Design review of a minibinder for an Algoriphagus monooxygenase

A phenylalanine on a helix marks this site on the antibiotic biosynthesis monooxygenase from Algoriphagus. Nonpolar side chains continue along that helix, and a nearby strand offers its edge for backbone pairing.

The target sequence, possibly one domain of the protein: MIIQTASAKFLIEKCDFNNGCVSIRSNSQQELYRFFGSLEIKKTDNLFYTFEVWACKQEFANAMILMVKEIDYSEFSEFSLKMA

The starting binder, 75 residues long: NPGPYLIIIIELEDGSVFEMDLKGISEKEAYEFAELLANTLADPNSPEPELSDAVLRRVVRRLRRRFPRYLRRLN

Co-folded model of the target and the binder:
């Protein structure tokens, strides 16, 4: 599963050694810290997905909600930008 | 042009690839989408492993039913 935001890409995979977790890799350490700041960020040997966290279902679900909240819905109506 | 957006790509074991692109989604619809996705992926009553093919097929089925305008097959 891949998630792409304006700021980063995330590769989400099953965690082979822990069935209660998912592996979340990103090209951006800063974006991983922003969404998963309570979790330890690890380096990987992947040249693009350089940073990794292991998250439980609830931590991943919470991160998804935060990503949705960051969508700029005002981009769909330029009129909103001119109302100030 | 770049702006805040969210794209989700799901590959199933049969090789089918689906893209969910939230460009043009209303805030209300996006929160309904996030709730649907979170409830499907983090369901404590699901017997399937996290991100198993069964869970991902369920995600695609539910997204196709509720948000067909934002979901497409890439291949």
């Amino acid at each position: 599963m891949i998630i792409q935001t304006a700021s980063a890409k995330f590769l989400i995979e099953k965690c082979d050694f822990n069935n209660g977790c998912v592996s979340i890799r990103s090209n951006s350490q800063q974006e991983l810290y922003r969404f998963f700041g309570s979790l330890e960020i690890k380096k990987t040997d992947n040249l693009f997905y350089t940073f990794e966290v292991w998250a439980c279902k609830q931590e991943f679900a919470n991160a998804m909600i935060l990503m949705v909240k960051e969508i700029d819905y005002s981009e769909f109506s330029e009129f909103s930008l001119k109302m100030a | 042009n770049p702006g805040p957006y969210l794209i989700i790509i799901i590959e199933l074991e049969d090789g089918s690839v689906f893209e969910m692109d939230l460009k043009g989604i209303s805030e209300k619809e996006a929160y309904e989408f996030a709730e649907l996705l979170a409830n499907t992926l983090a369901d404590p009553n699901s017997p399937e492993p996290e991100l198993s093919d069964a869970v991902l097929r369920r995600v695609v089925r539910r997204l196709r039913r509720r948000f067909p305008r934002y979901l497409r097959r890439l291949n």

All structures and outcomes here are computed, and no experiment supports these judgments of the interface. At the start, binder Ile7 and Ile9 pair with the backbone of target Gln4 and Ile2, while the binder's first helix lies along the target from Phe60 to Tyr73. Each step makes swaps in the reference, the best design so far, and they carry forward only if the variant ranks higher.

The first step, L41F with P49L, is predicted to impair binding. Binder Phe41 keeps the leucine's contact with target Phe60 and adds Met1, while Leu49 reaches target Val22, Lys57 and Phe60, where proline had no lasting partner. These added contacts do not explain the decline.

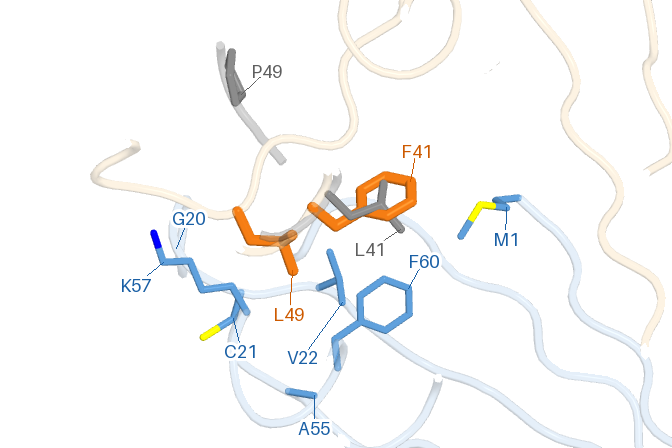
P49L and L41F near target Met1, Val22, Lys57 and Phe60, with the old binder laid onto the new pose, old side chains gray, new ones orange and target residues blue. The close-ups each come from a single predicted structure, whose polar contacts are dashed; the discussion ignores those that don't recur across predictions.

G24Y, Y31V and A34F together rank far lower. Binder Val31 loses the tyrosine's packing against target Val68 and Lys69, and Phe34 only grazes the helix where alanine sat against target Ile65 and Val68. Binder Tyr24 finds no partner. The ring at 34 may be too bulky for the gap between the helices, though no swap is isolated.

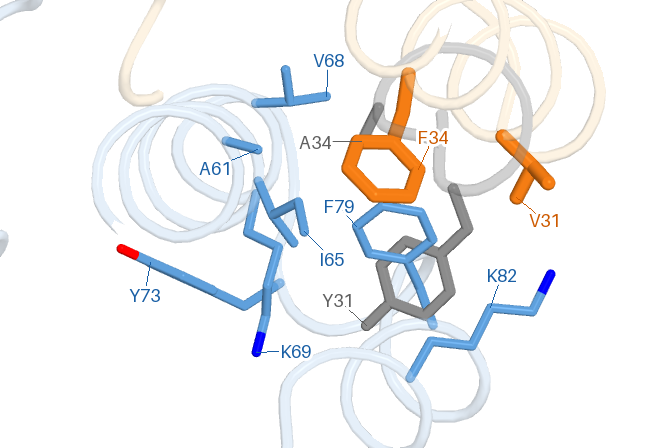
A34F and Y31V beside target Ala61, Ile65, Val68 and Lys69.

With I8M and E27V, predicted binding is essentially unchanged. Methionine in the binder's strand covers target Met1 and Ile3 as isoleucine did. Binder Val27 gives up the glutamate's contact with target Tyr73, apparently at little cost.

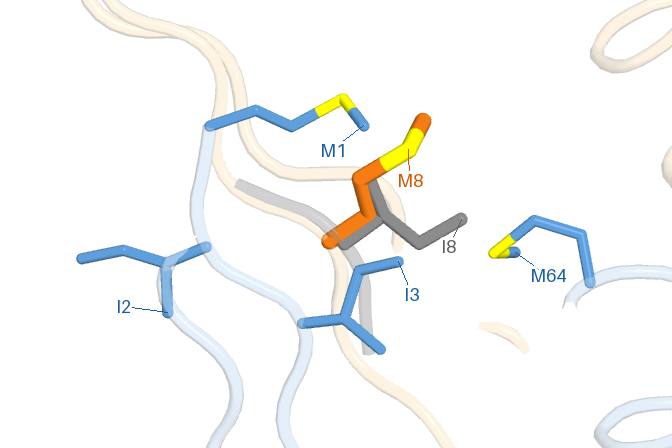
I8M among target Met1, Ile2, Ile3 and Met64.

The pair L6N and I25W is predicted to diminish binding sharply. Binder Leu6 lay against target Met67, Val68 and Ile71. Asparagine loses the first two and hydrogen bonds to the backbone of target Ala6, probably a poor trade on so oily a patch. Binder Trp25 makes no lasting contact, and Tyr5 loses its hydrogen bond to target Gln4.

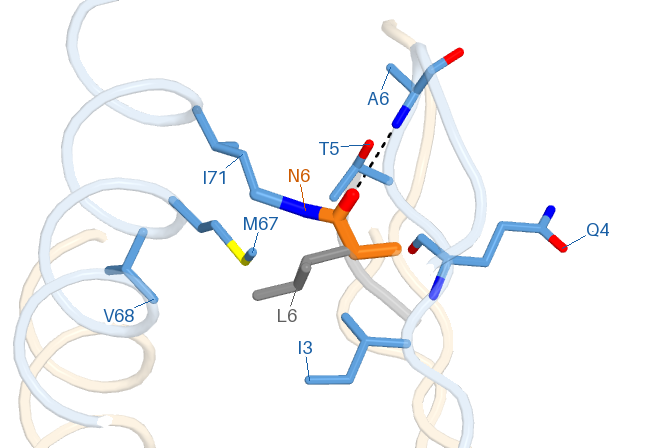
L6N with target Thr5, Ala6, Met67, Val68 and Ile71.

L22R with A38I ranks lower. Arginine in the binder's loop abandons the leucine's contact with target Ile71. Binder Ile38 extends beyond target Ala61 to Met64 and Ile65, but binder Leu6, Phe33 and Ala34 each lose packing, suggesting that the larger side chain may wedge the helices apart.

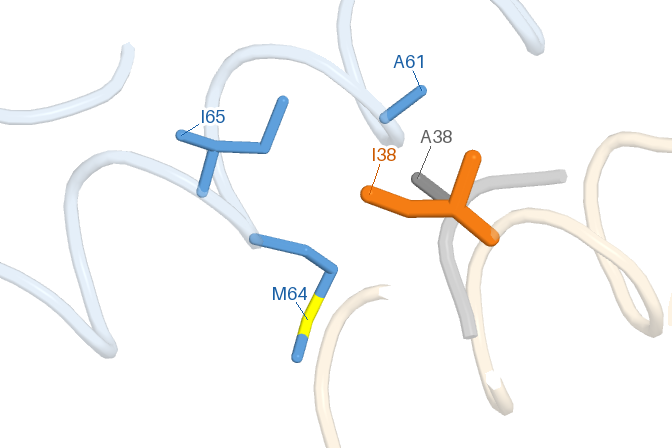
A38I facing target Ala61, Met64 and Ile65.

A38T, A42F and L51G are predicted to improve binding, and this variant becomes the reference. Binder Ala42, just past the first helix, met only target Lys57, whereas phenylalanine also lies against Gly20, Cys21, Val22, Cys56 and Phe60. Binder Thr38 adds target Lys57 and Phe60 to its contact with Ala61, and binder Asn39 gains a hydrogen bond to that lysine. Binder Gly51 surrenders packing against target Ile12, Glu13 and Val22. Filling the space between the target's loop and helix plausibly outweighs that loss, but the credit belongs to the set.

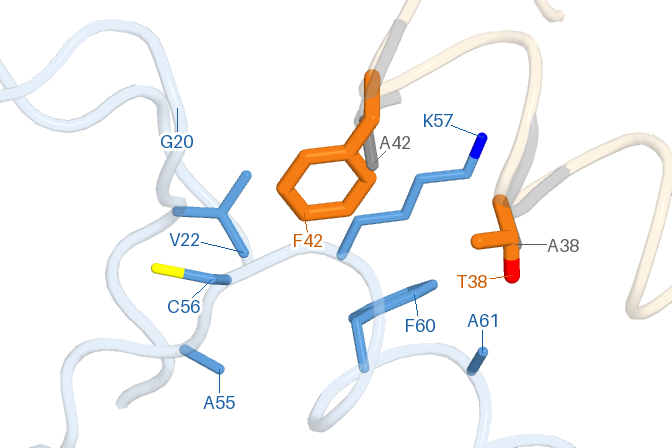
A42F and A38T near target Gly20, Val22, Cys56, Lys57 and Phe60, with the old binder laid onto the new pose.

Next, L22A with Y31L ranks higher, and both swaps carry forward. Binder Ala22 now only brushes target Ile71, and Leu31 keeps target Val68 while releasing Ile65 and Lys69. Binder Glu27 gains a salt bridge to that lysine, so removing the tyrosine ring may give the charges room to meet.

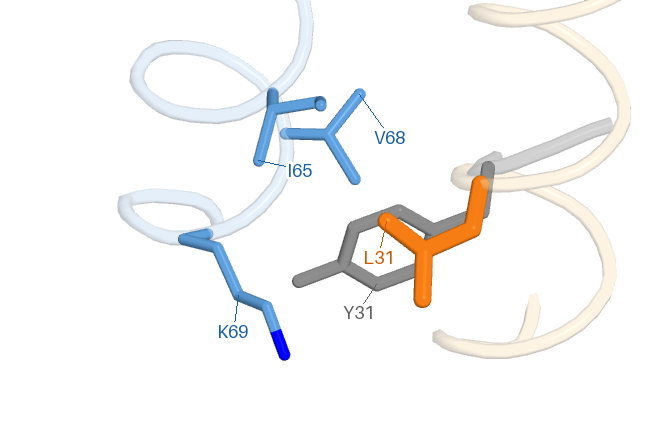
Y31L beside target Ile65, Val68 and Lys69.

Swapping in two methionines, I10M and L37M, is predicted to impair binding. Binder position 10 still touches target Met1, but Met37 retains only that same partner, losing the leucine's contacts with target Phe60 and Met64. That thinner coverage of the target helix is the likelier cause.

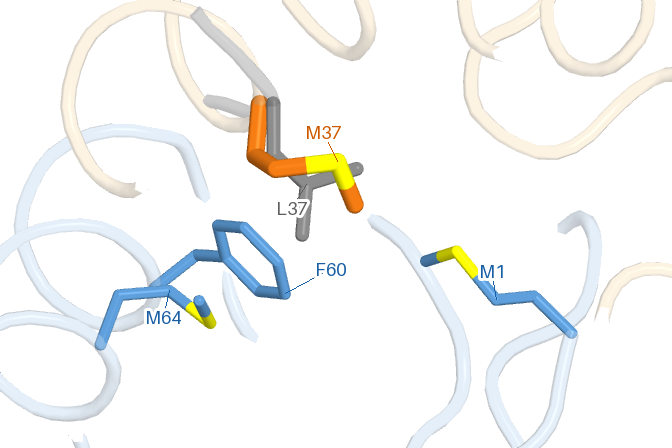
L37M with target Met1, Phe60 and Met64.

The variant with G24M and A30F ranks lower. Binder Met24 has no settled partner. In the binder's helix, Phe30 keeps target Val68 but exchanges Tyr73 for Ile71, while binder Phe33 and Leu37 lose target Met64 and Phe60, respectively. Despite some new contacts elsewhere, the ring may unseat the helix.

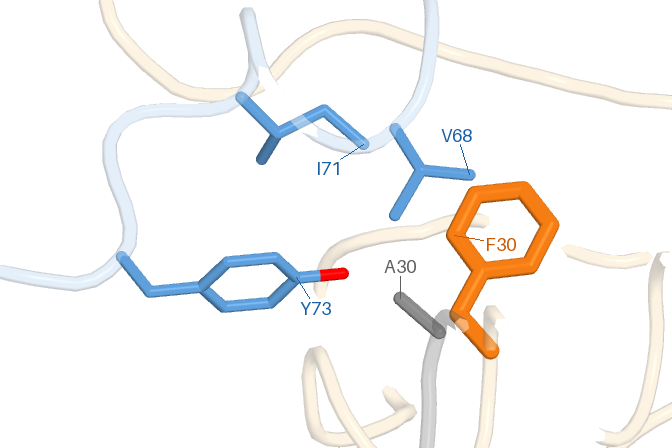
A30F near target Val68, Ile71 and Tyr73.

S16E, I25S and L31Y are predicted to diminish binding. Neither Glu16 nor Ser25 of the binder engages the target. The restored tyrosine adds target Ile65 to Val68, yet the salt bridge from binder Glu27 to target Lys69 disappears, as does the contact of binder Ala30 with target Tyr73. This fits the idea that leucine at 31 leaves room for the charge pair.

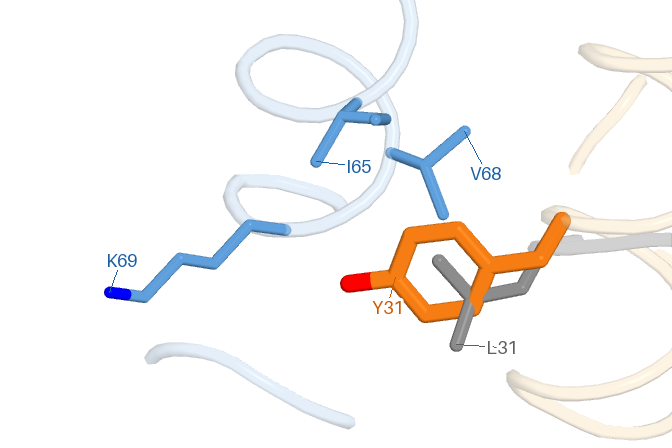
L31Y opposite target Ile65, Val68 and Lys69.

P4G with E50P is predicted to boost binding, giving a new reference. Where binder Pro4 only skimmed target Ile71 and Asp72, the backbones of Gly4 and Gly3 both hydrogen bond with that aspartate. Glycine brings flexibility and an amide hydrogen that proline lacks, which may allow the pairing. Binder Pro50 gives up the glutamate's hydrogen bond to target Gly20 and rests lightly on that loop.

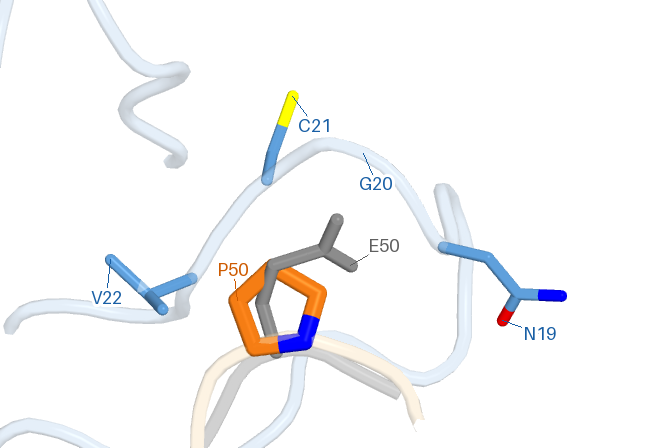
E50P beside target Asn19, Gly20, Cys21 and Val22.

Combining T38L, F42Y and P50L yields a design that ranks lower. Binder Tyr42 hydrogen bonds to the backbone of target Ala55 but leaves Gly20 and Cys21, which binder Leu50 now covers. Binder Leu38 trades target Lys57 for Met64, and its neighbor Leu37 loses target Phe60 and Met64. As with isoleucine earlier, bulk at 38 may disturb the surrounding packing.

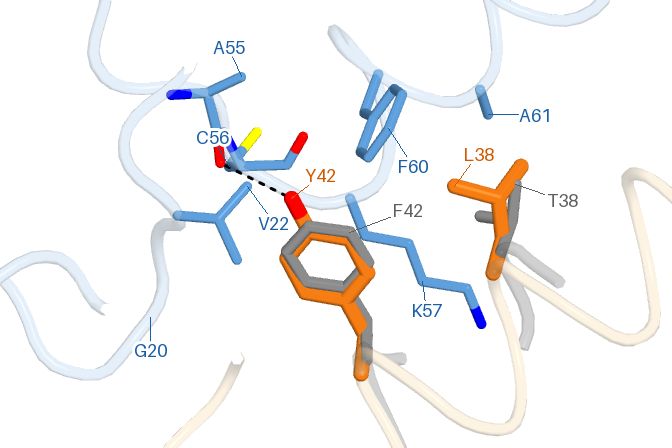
F42Y and T38L among target Val22, Ala55, Lys57, Phe60 and Ala61.

L41I with G51M ranks about level, so the reference stands. Binder Ile41 holds target Phe60 but loses Val22, while Met51 turns the glycine's faint contacts into packing against target Met1, Ile12, Glu13, Lys14 and Val22. Binder Pro49 and Leu56 lose contacts, so gains and losses may cancel.

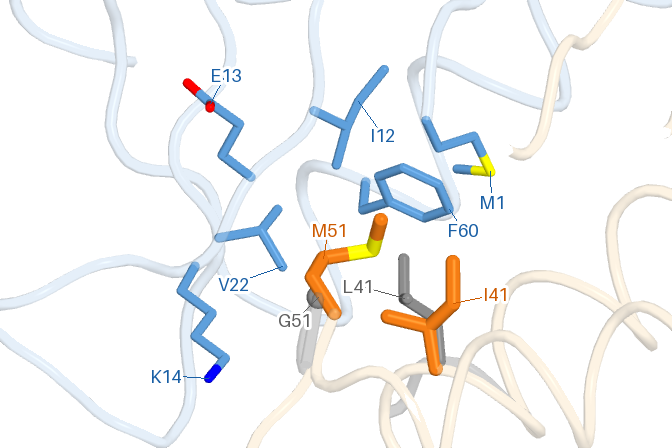
G51M and L41I with target Met1, Ile12, Lys14, Val22 and Phe60.

Y5I, E27D and L41S are predicted to impair binding. Binder Ile5 lacks the tyrosine's hydrogen bond to target Gln4, the shorter Asp27 reaches neither target Lys69 nor Tyr73, and Ser41 lets go of target Val22 and Phe60. The backbone bonds to target Asp72 vanish too. Any of these losses could contribute.

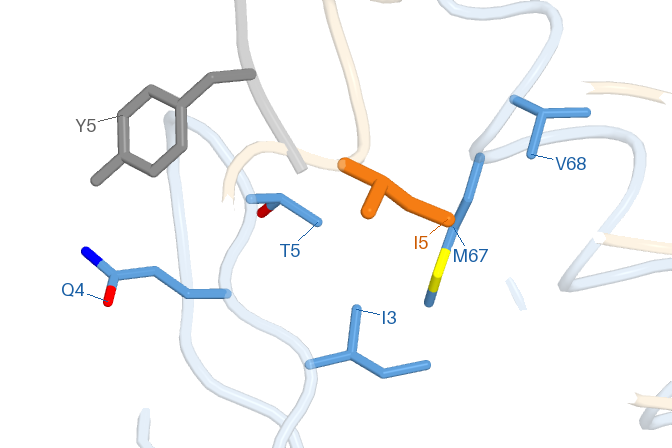
Y5I near target Ile3, Gln4 and Thr5, with the old binder laid onto the new pose.

The step with G3E, L6V and E27D ranks lower. Binder positions 3 and 4 both lose their bonds to target Asp72, and Val6 keeps target Met67 but falls short of Ile71. Binder Asp27 again misses the salt bridge, suggesting that the charge needs glutamate's length to reach.

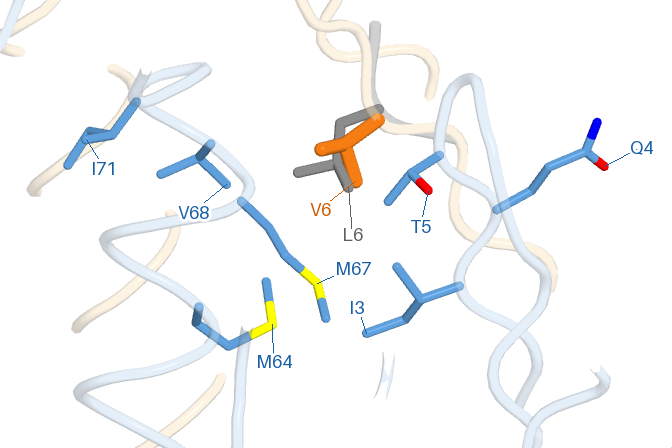
L6V beside target Ile3, Met67, Val68 and Ile71.

I7V and N39D leave predicted binding about the same. Binder Val7 preserves the pairing with target Gln4, as expected for a bond made by the backbone. Binder Asp39 converts a hydrogen bond with target Lys57 into a salt bridge, with no evident benefit.

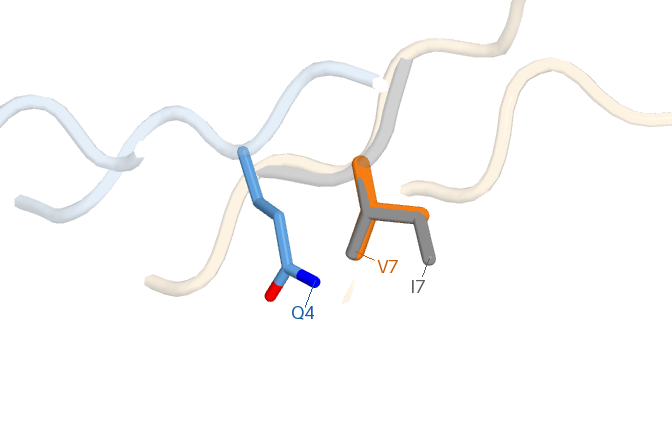
I7V next to target Gln4.

P2K with L37F ranks on a par with the reference. Binder Lys2, like the proline, makes only glancing contact with target Asp72. Binder Phe37 keeps target Met1, Phe60 and Met64 and adds Ile3, but binder Ala34, Thr38 and Leu41 each shed some packing, perhaps offsetting the gain.

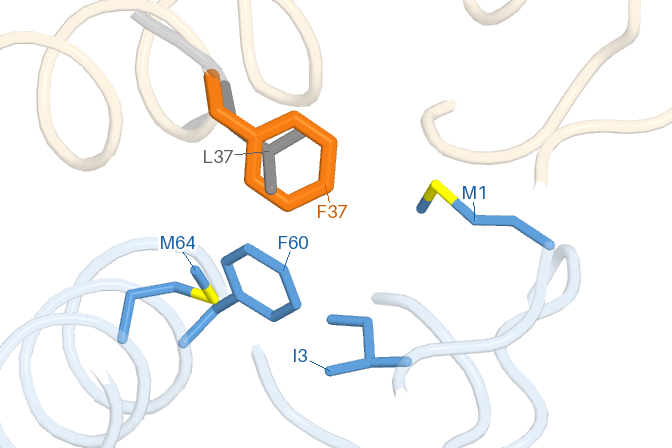
L37F among target Met1, Ile3, Phe60 and Met64.

The best design overall carries P4G, L22A, Y31L, A38T, A42F, E50P and L51G. It ranks far higher than the start, and its interface is predicted with confidence.

Its sequence: NPGGYLIIIIELEDGSVFEMDAKGISEKEALEFAELLTNTLFDPNSPEPPGSDAVLRRVVRRLRRRFPRYLRRLN

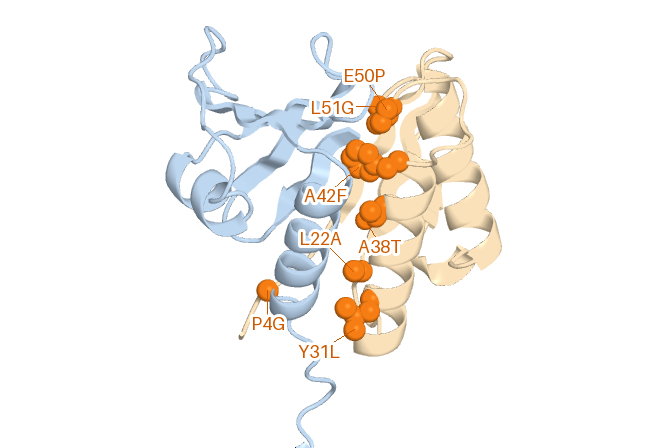
The whole final complex, with the target pale blue, the binder pale orange and side chains that differ from the start as orange spheres.

The predictions favor a binder that pairs with the target's strand and covers the neighboring helix. Binder positions 7 and 9 supply backbone bonds to target Gln4 and Ile2. Ahead of them, the preferred pattern is glycine at 3 and 4 beside target Asp72, tyrosine at 5 for target Gln4, and leucine at 6 against target Met67 and Ile71.

Around target Phe60, the favored binder has phenylalanine at 42, leucine or phenylalanine at 37, leucine or isoleucine at 41, and a compact threonine at 38, with asparagine or aspartate at 39 for target Lys57. At the helix's other end, leucine at binder position 31 covers target Val68 and appears to let binder Glu27 reach target Lys69.

The predictions argue against rings at binder positions 30 and 34, large aliphatic residues at 38, methionine at 37, aspartate at 27, and small or polar replacements at 6 and 41. Because the swaps come in groups, each of these preferences is an inference. Extra contacts at one position are no assurance of better predicted binding, especially when neighboring residues lose theirs.